The target is a Fic family protein from Weissella paramesenteroides.

Target sequence: MRYIKKAQQTSYEDKFNFTQEENTRFARANLTKLVYTAAHCEDIQTTLTQTQTIMDGISVGGVAVTDIITIVNEQYEQAFLQKVLADSTKTTTDKALTMLYHNMRQQIFVDGNKRTALLIANQLMIAGGAGLINVPLDKWDQWQQLIVDYYQTNDILKVKQWTYDHGIQGVAVRRVH

Starting minibinder sequence: SKLVRKVLKILRKHGYTGSPSEVTFVIRFASLFFPNVDASEDSSSEEDEDEEEIVQIIIKVLR

Modelled complex:
């Protein structure tokens, strides 16, 4: 018998088991860190500024390339979002991490997208009681590199797995009968 | 909104030079974890404990 080890994604089991109310209280107790991330995560340089300028100047049949990308992204986003949310084989954490990085990348040529993608992902986490996605500040250099690599390769697996390993926050909840 | 103007006024007294749109986003982000803050603006006092908590956190982070 021989295993073929692949770089396969894990099941991304939920690390925490909150109710939605407990998860909301945990988020409020950690709000300073969450607000810090929301205020400063856009300082992480992941966009290709010179590429964005070139794309703004390029047109296809009289339509700017940025306009074409926007139209395609709106249609693609609706179908992708419905598919991810409806997939009963995905855990809450898997859905949230997939949404986080998919949404980040959909506006690769426009700054300001990371904090919105984090907001959406954490709304999913709280609704499912799975904790919070918040990458510790001392790991932001690694996080930046992984996001840039994901933007360049379209390979979500490394940044998704890394965020699962390093960026899921919570506490074990003791259930008393 | 009233909360945005309150926070921005305090921040500018502390030398904050960032954009009003950044303050607006951060307030909206924080408010999602306090479900009654913006939904009850008519019925809320300025001294609502949840609003004060949001203000203090945002001032601490952005100051």
């Amino acid at each position: 018998m021989r295993y073929i080890k692949k770089a396969q994604q894990t099941s991304y089991e939920d690390k925490f088991n909150f109710t939605q109310e407990e998860n909301t209280r945990f988020a409020r107790a950690n709000l300073t860190k969450l607000v810090y991330t929301a205020a400063h995560c856009e300082d992480i340089q992941t966009t290709l500024t010179q590429t964005q300028t070139i794309m703004d100047g390029i047109s296809v049949g009289g339509v700017a390339v940025t306009d074409i990308i926007t139209i395609v992204n709106e249609q693609y986003e609706q179908a992708f979002l419905q598919k991810v949310l409806a997939d009963s084989t995905k855990t809450t954490t898997d859905k949230a991490l997939t949404m986080l990085y998919h949404n980040m990348r959909q506006q690769i040529f426009v700054d300001g997208n990371k904090r919105t993608a984090l907001l959406i992902a954490n709304q999913l986490m709280i609704a499912g009681g799975a904790g919070l996605i918040n990458v510790p500040l001392d790991k932001w250099d690694q996080w930046q590199q992984l996001i840039v690599d994901y933007y360049q390769t379209n390979d979500i697996l490394k940044v998704k797995q890394w965020t699962y390993d390093h960026g899921i926050q919570g506490v074990a909840v003791r259930r008393v009968h | 909104s009233k909360l945005v103007r309150k926070v921005l006024k305090i921040l500018r007294k502390h030398g904050y030079t960032g954009s009003p749109s950044e303050v607006t986003f951060v307030i909206r982000f924080a408010s999602l974890f306090f479900p009654n803050v913006d939904a009850s603006e008519d019925s809320s006092s300025e001294e609502d404990e949840d609003e004060e908590e949001i203000v203090q956190i945002i001032i601490k982070v952005l100051r």

All structures here are models, and the effects on binding are estimates drawn from them that no experiment has tested.

What does F34I do in the loop after the binder's second helix?

Result: The replacement is predicted to be harmless, and the starting design stays the best so far. Isoleucine lies against target R28 and L31 just as phenylalanine does, which suggests that a hydrophobic side chain can serve here without a ring.

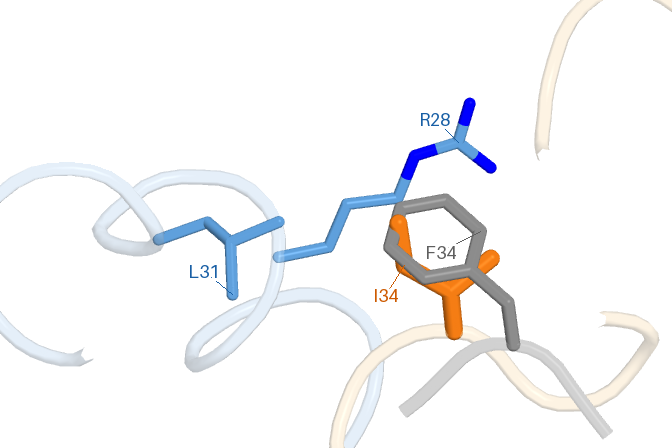
F34I beside target R28 and L31, with the old side chain gray, the new one orange and target residues blue. The close-ups each come from a single predicted structure, whose polar contacts are dashed; only those that persist from model to model count as bonds in the text.

What if the binder takes A30D in helix 2 together with F34Y?

Result: The modelled interaction gets weaker. Originally A30 grazes target L31 and V35, and F34 rests on R28 and L31; the mutant has no reliable placement. A charge or a hydroxyl beside these greasy surfaces could be costly, but either replacement might be responsible.

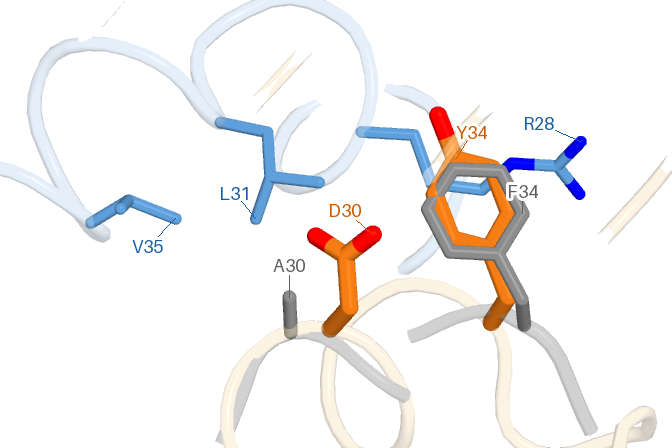
A30D and F34Y laid onto the earlier pose, with target R28, L31 and V35.

How does the binder fare with F25D and V26R, neighbors in helix 2?

Result: This mutant is expected to be a weaker binder. F25 leans on target R115 and V26 on A39, and with both replaced the model finds no convincing pose. Aspartate might in principle pair with R115, but losing hydrophobic packing at one or both positions probably matters more.

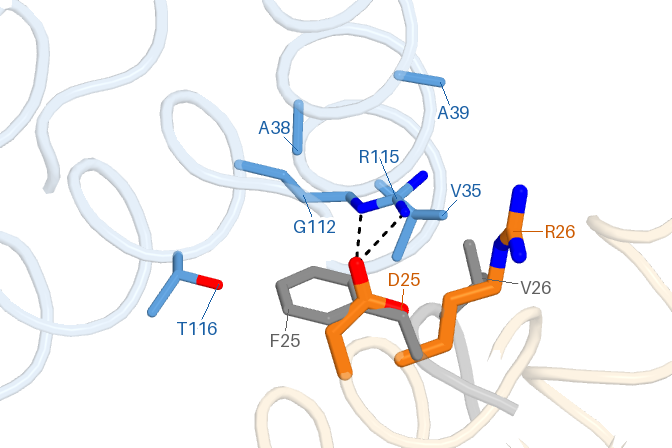
F25D and V26R with target residues including A38, A39 and R115.

What happens with L62Q, near the end of the binder's third helix?

Result: The change is predicted to be harmful. L62 only brushes target A39, yet the glutamine mutant docks with no certainty. So light a contact hardly explains the loss; perhaps leucine helps hold the binder's own helices together.

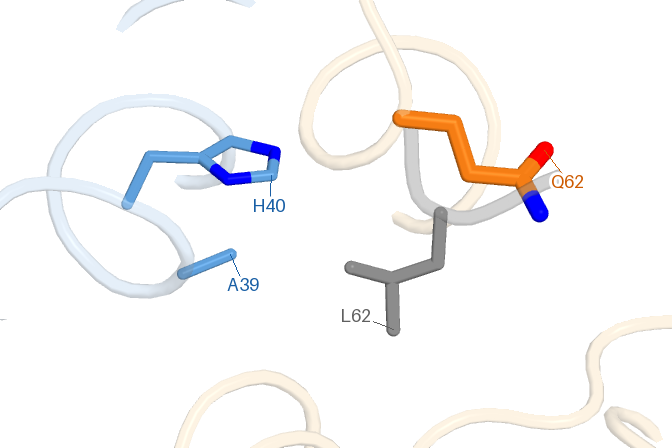
L62Q laid onto the earlier pose, near target A39 and H40.

And L62P, at the same position?

Result: Again the modelled interaction weakens. Leucine's light touch on target A39 gives way to an uncertain pose. Proline lacks the backbone NH that a helix uses for hydrogen bonding, and, like glutamine, it may fail to supply leucine's hydrophobic bulk.

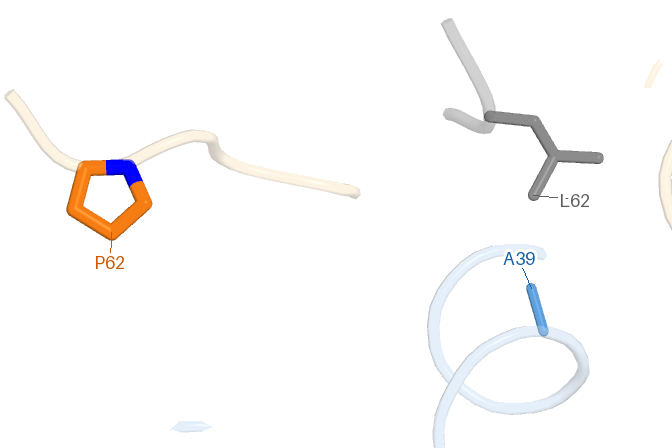
L62P laid onto the earlier pose, near target A39.

What does trimming the binder's helix 2 with V26A do?

Result: Predicted binding stays about the same, and the mutant is not kept. Valine sits against target A39, whereas alanine just grazes V35. Valine's contact apparently contributes little.

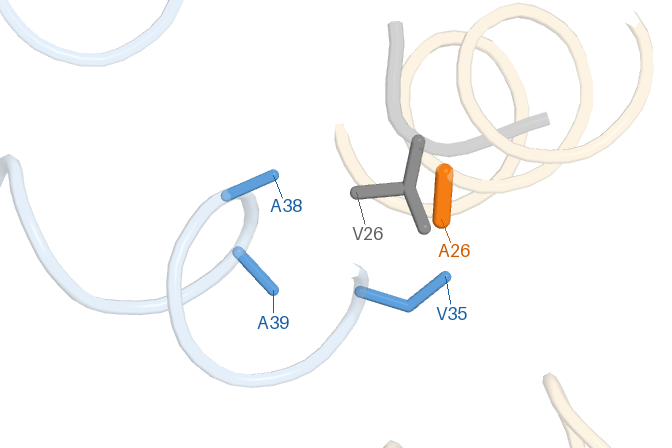
V26A with target V35, A38 and A39.

What about F33W, a larger ring at the end of the binder's helix 2?

Result: A weaker binder is expected. F33 nestles among target A27, L31 and I126, while the tryptophan mutant cannot be placed with confidence. This hydrophobic site may be too tight for a double ring, or unsuited to its polar NH.

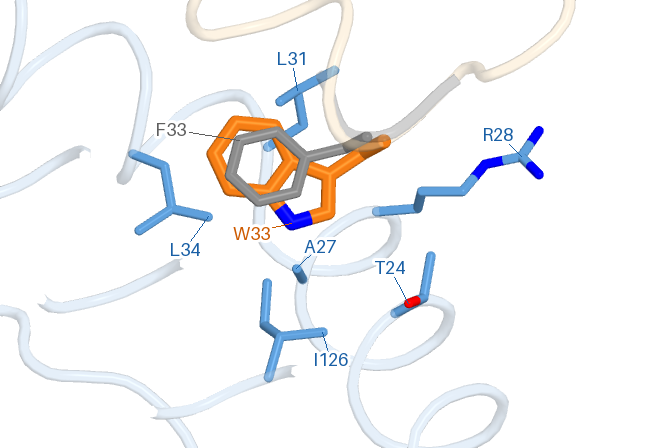
F33W with target residues including A27, L31 and I126.

How does F29M, in the middle of the same helix, compare?

Result: This replacement is predicted to be harmful. F29 fits against target L34, A38 and L119, and with methionine the pose becomes uncertain. Both side chains are hydrophobic, so the flat, rigid shape of the ring is probably what matters.

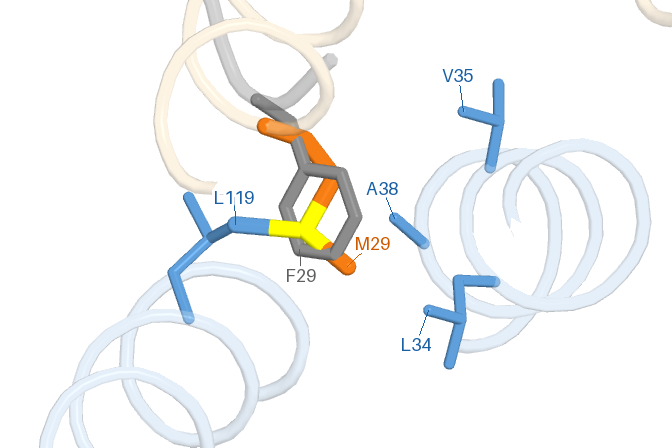
F29M with target L34, V35, A38 and L119.

What follows from V26L in the binder's helix 2?

Result: The modelled interaction gets much stronger, and this mutant becomes the best design so far. Valine reaches target A39, while leucine covers A38 as well. Alanines leave room on a helix surface, and the longer side chain plausibly fills space that neither valine nor alanine can. Leucine also favors helices more than valine does.

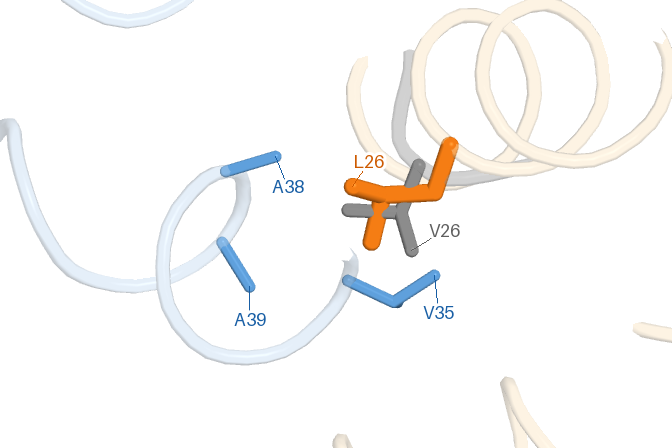
V26L with target V35, A38 and A39.

With L26 in place, what do L32H in helix 2 and I57Y in helix 3 do?

Result: The pair is predicted to be very harmful. Binder L32 skims target L119 and Q123, and I57 presses on L31 and V35; the mutant has no dependable pose. Tyrosine may crowd the target's helix, though histidine's part cannot be separated out.

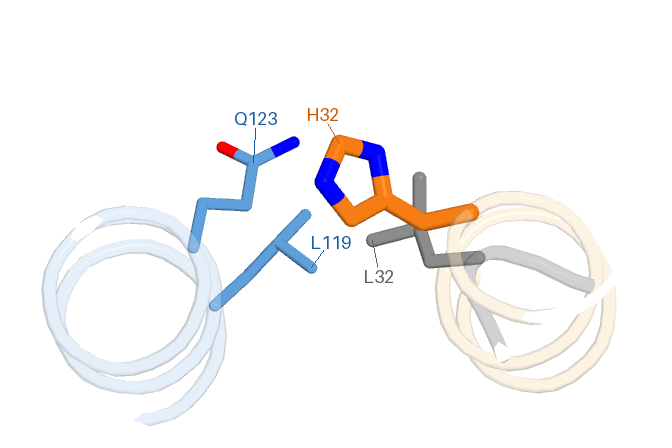
L32H laid onto the earlier pose, with target L119 and Q123.

What if the binder's helix 2 instead carries E22R and F25M?

Result: This mutant is expected to be a far weaker binder. Before the change, E22 lies lightly against target A39 and R115, and F25 packs against R115, T116 and L119. Afterwards no pose is trustworthy. Repulsion between the new arginine and R115 could be the cause, as could the loss of the ring.

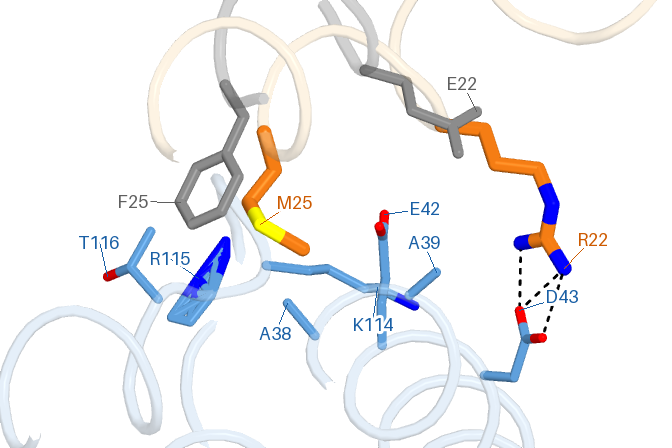
E22R and F25M with target residues including A39, R115 and T116.

How do L32Q and I57A play out in the binder's second and third helices?

Result: Together they are predicted to be helpful, and both enter the best design so far. Q32 settles against target L119, which leucine only skimmed. A57 keeps isoleucine's contact with L31 but gives up V35. Meanwhile binder F33 gains target L34 and loses R28, and F25 leaves L119. A smaller residue at 57 may let the helices seat differently, but neither replacement can be credited alone.

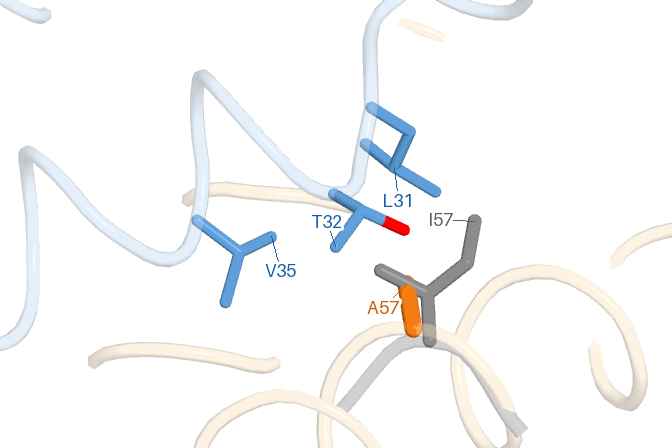
I57A with target L31, T32 and V35.

What does E47L do in the binder's acidic loop?

Result: The modelled interaction strengthens, so L47 is carried forward in the best design so far. Neither glutamate nor leucine touches the target steadily, and the contacts do not explain the gain. Removing a charge from this crowded acidic stretch might affect the binder's own conformation.

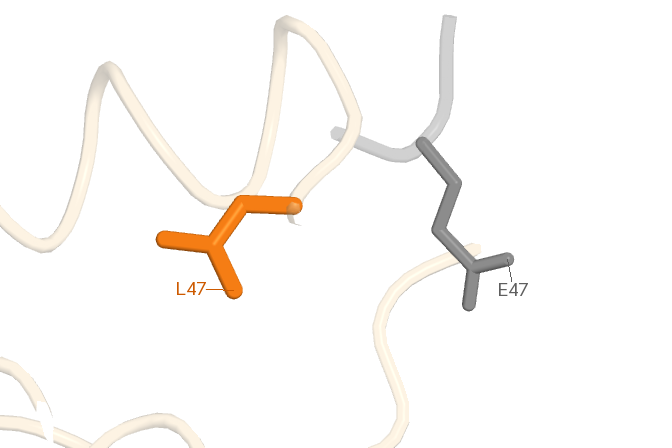
E47L with the old binder laid onto the new pose, and no target residue close enough to draw.

What comes of F25T in the binder's helix 2?

Result: A much weaker binder is expected. Threonine still touches target R115, but binder E22 loses its salt bridge to that arginine. A broad aromatic ring may hold R115 in position for the glutamate in a way that a short side chain cannot.

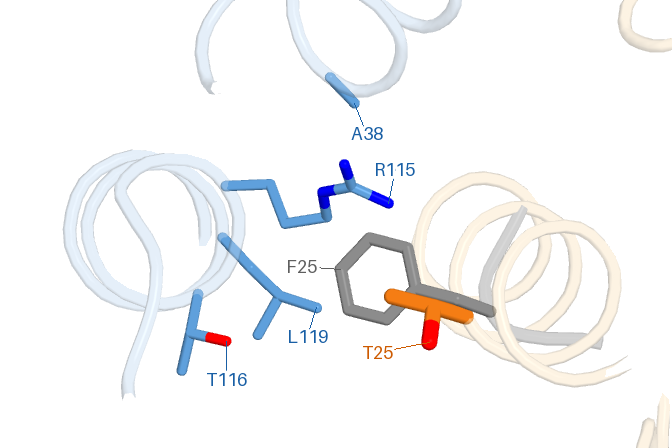
F25T with target A38, R115, T116 and L119.

How about L26I in helix 2 combined with E53Q in helix 3?

Result: The pair is predicted to be harmless but brings no gain, so it is not adopted. I26 keeps target A38 and A39 while losing leucine's contact with V35. Q53 trades a salt bridge with target R28 for a hydrogen bond to its backbone, and binder D50 loses its salt bridge to R28 too.

In exchange, the backbone of binder F33 hydrogen-bonds to target R28, the binder's own R28 bonds to the backbone of target G61, and binder Q32 meets target V65. These gains may offset the losses.

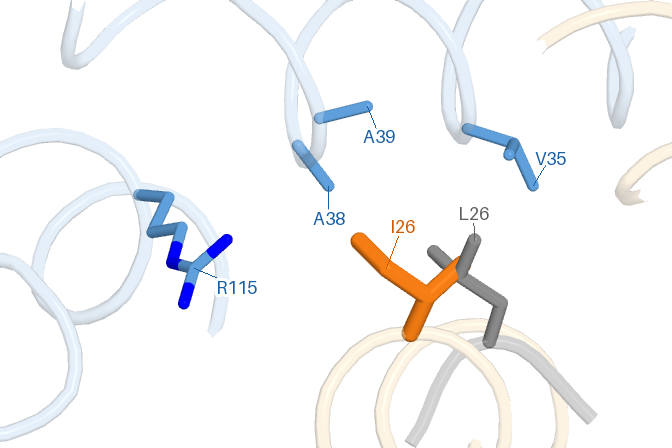
L26I with target V35, A38, A39 and R115.

What does adding a hydroxyl through F25Y do to the binder?

Result: The modelled interaction is essentially unchanged, and F25 stays. Tyrosine preserves the packing against target R115 and adds a hydrogen bond to T116. The ring seems to be the useful part, and the new bond may only repay the cost of taking the hydroxyl out of water.

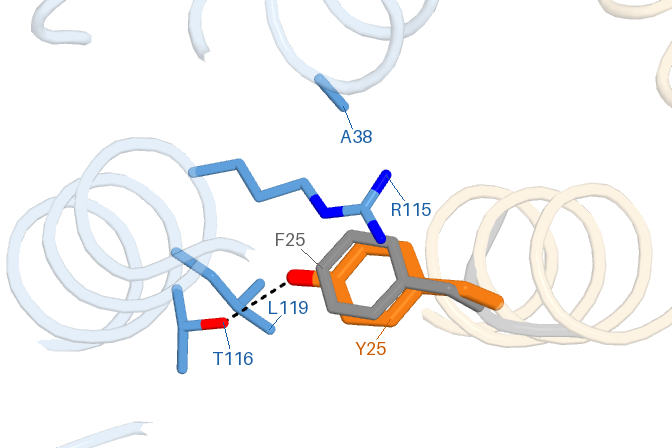
F25Y with target A38, R115, T116 and L119.

What happens when the binder's loop takes F34Q?

Result: The replacement is predicted to be very harmful. Glutamine stays against target R28 but loses L31. Isoleucine kept both in the starting design with no predicted cost, so hydrophobic cover for L31 appears to be this position's job.

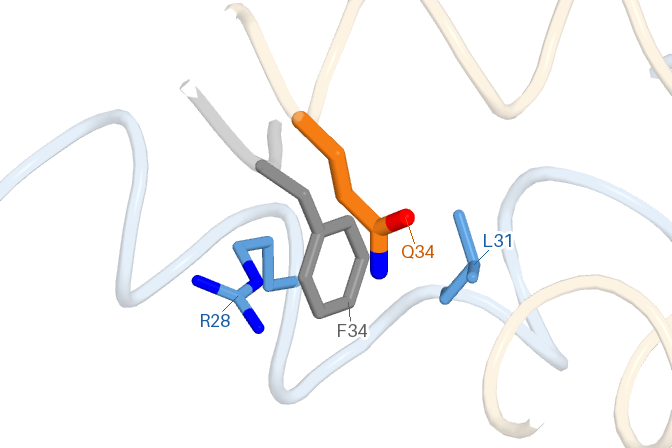
F34Q with target R28 and L31.

And what does A57H do in the binder's helix 3?

Result: The modelled interaction gets far weaker. Alanine rests on target L31, but with histidine the binder shifts. H57 now lies against target M55, V72 and Y76, hydrogen-bonding to Y76 and to the backbone of I54 and M55. A bulky polar ring probably does not fit beside L31, and the new contacts evidently do not compensate.

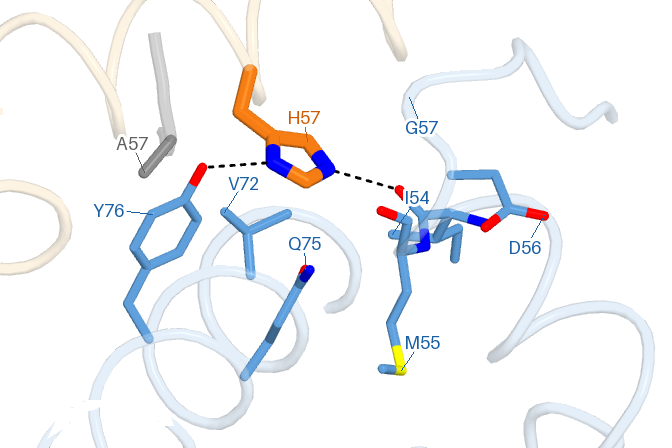
A57H with the old binder laid onto the new pose, near target residues including I54, M55, V72 and Y76.

The best design overall carries V26L, L32Q, E47L and I57A. It is expected to be a much stronger binder than the starting design, and its interface is modelled with confidence.

Final sequence: SKLVRKVLKILRKHGYTGSPSEVTFLIRFASQFFPNVDASEDSSSELDEDEEEIVQAIIKVLR

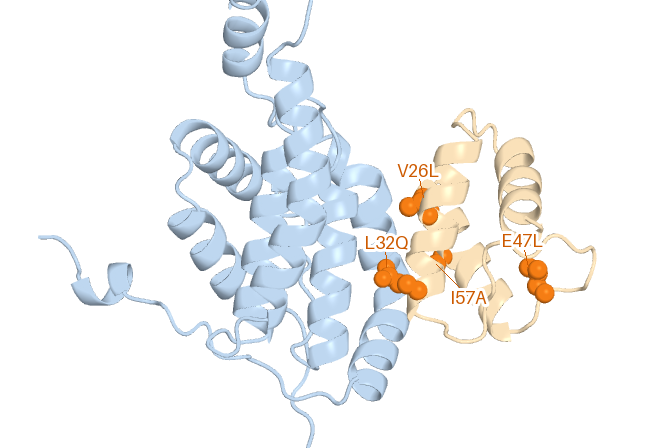
The whole final complex, with the target pale blue, the binder pale orange and the side chains that differ from the start as orange spheres.

So what does this target want from a binder? The predictions favor hydrophobic cover along the target helix from A27 to A39 and on nearby L119 and I126. Binder F29 lies on L34, V35, A38 and L119, and F33 on A27, L31, L34 and I126; phenylalanine is preferred to methionine at 29 and to tryptophan at 33. Position 26 favors a larger aliphatic residue, such as leucine, that reaches both A38 and A39. Position 34 needs a hydrophobic side chain against L31, and position 25 an aromatic ring against R115.

In helix 3, the models favor alanine at 57, as tested alongside Q32, and leucine at 62, while K60 and V61 cover target T32, V35 and Y36. Acidic residues flank this core, with binder E22 pairing with target R115, and D50 and E53 with target R28, though the R28 salt bridges appear replaceable. L47 is favored without any steady target contact.

The predictions argue against small polar residues at 25, glutamine at 34, bulky rings at 57, and glutamine or proline at 62. Charges at 26 or 30 and a positive charge at 22 are also suspect, although each was tried only alongside another replacement.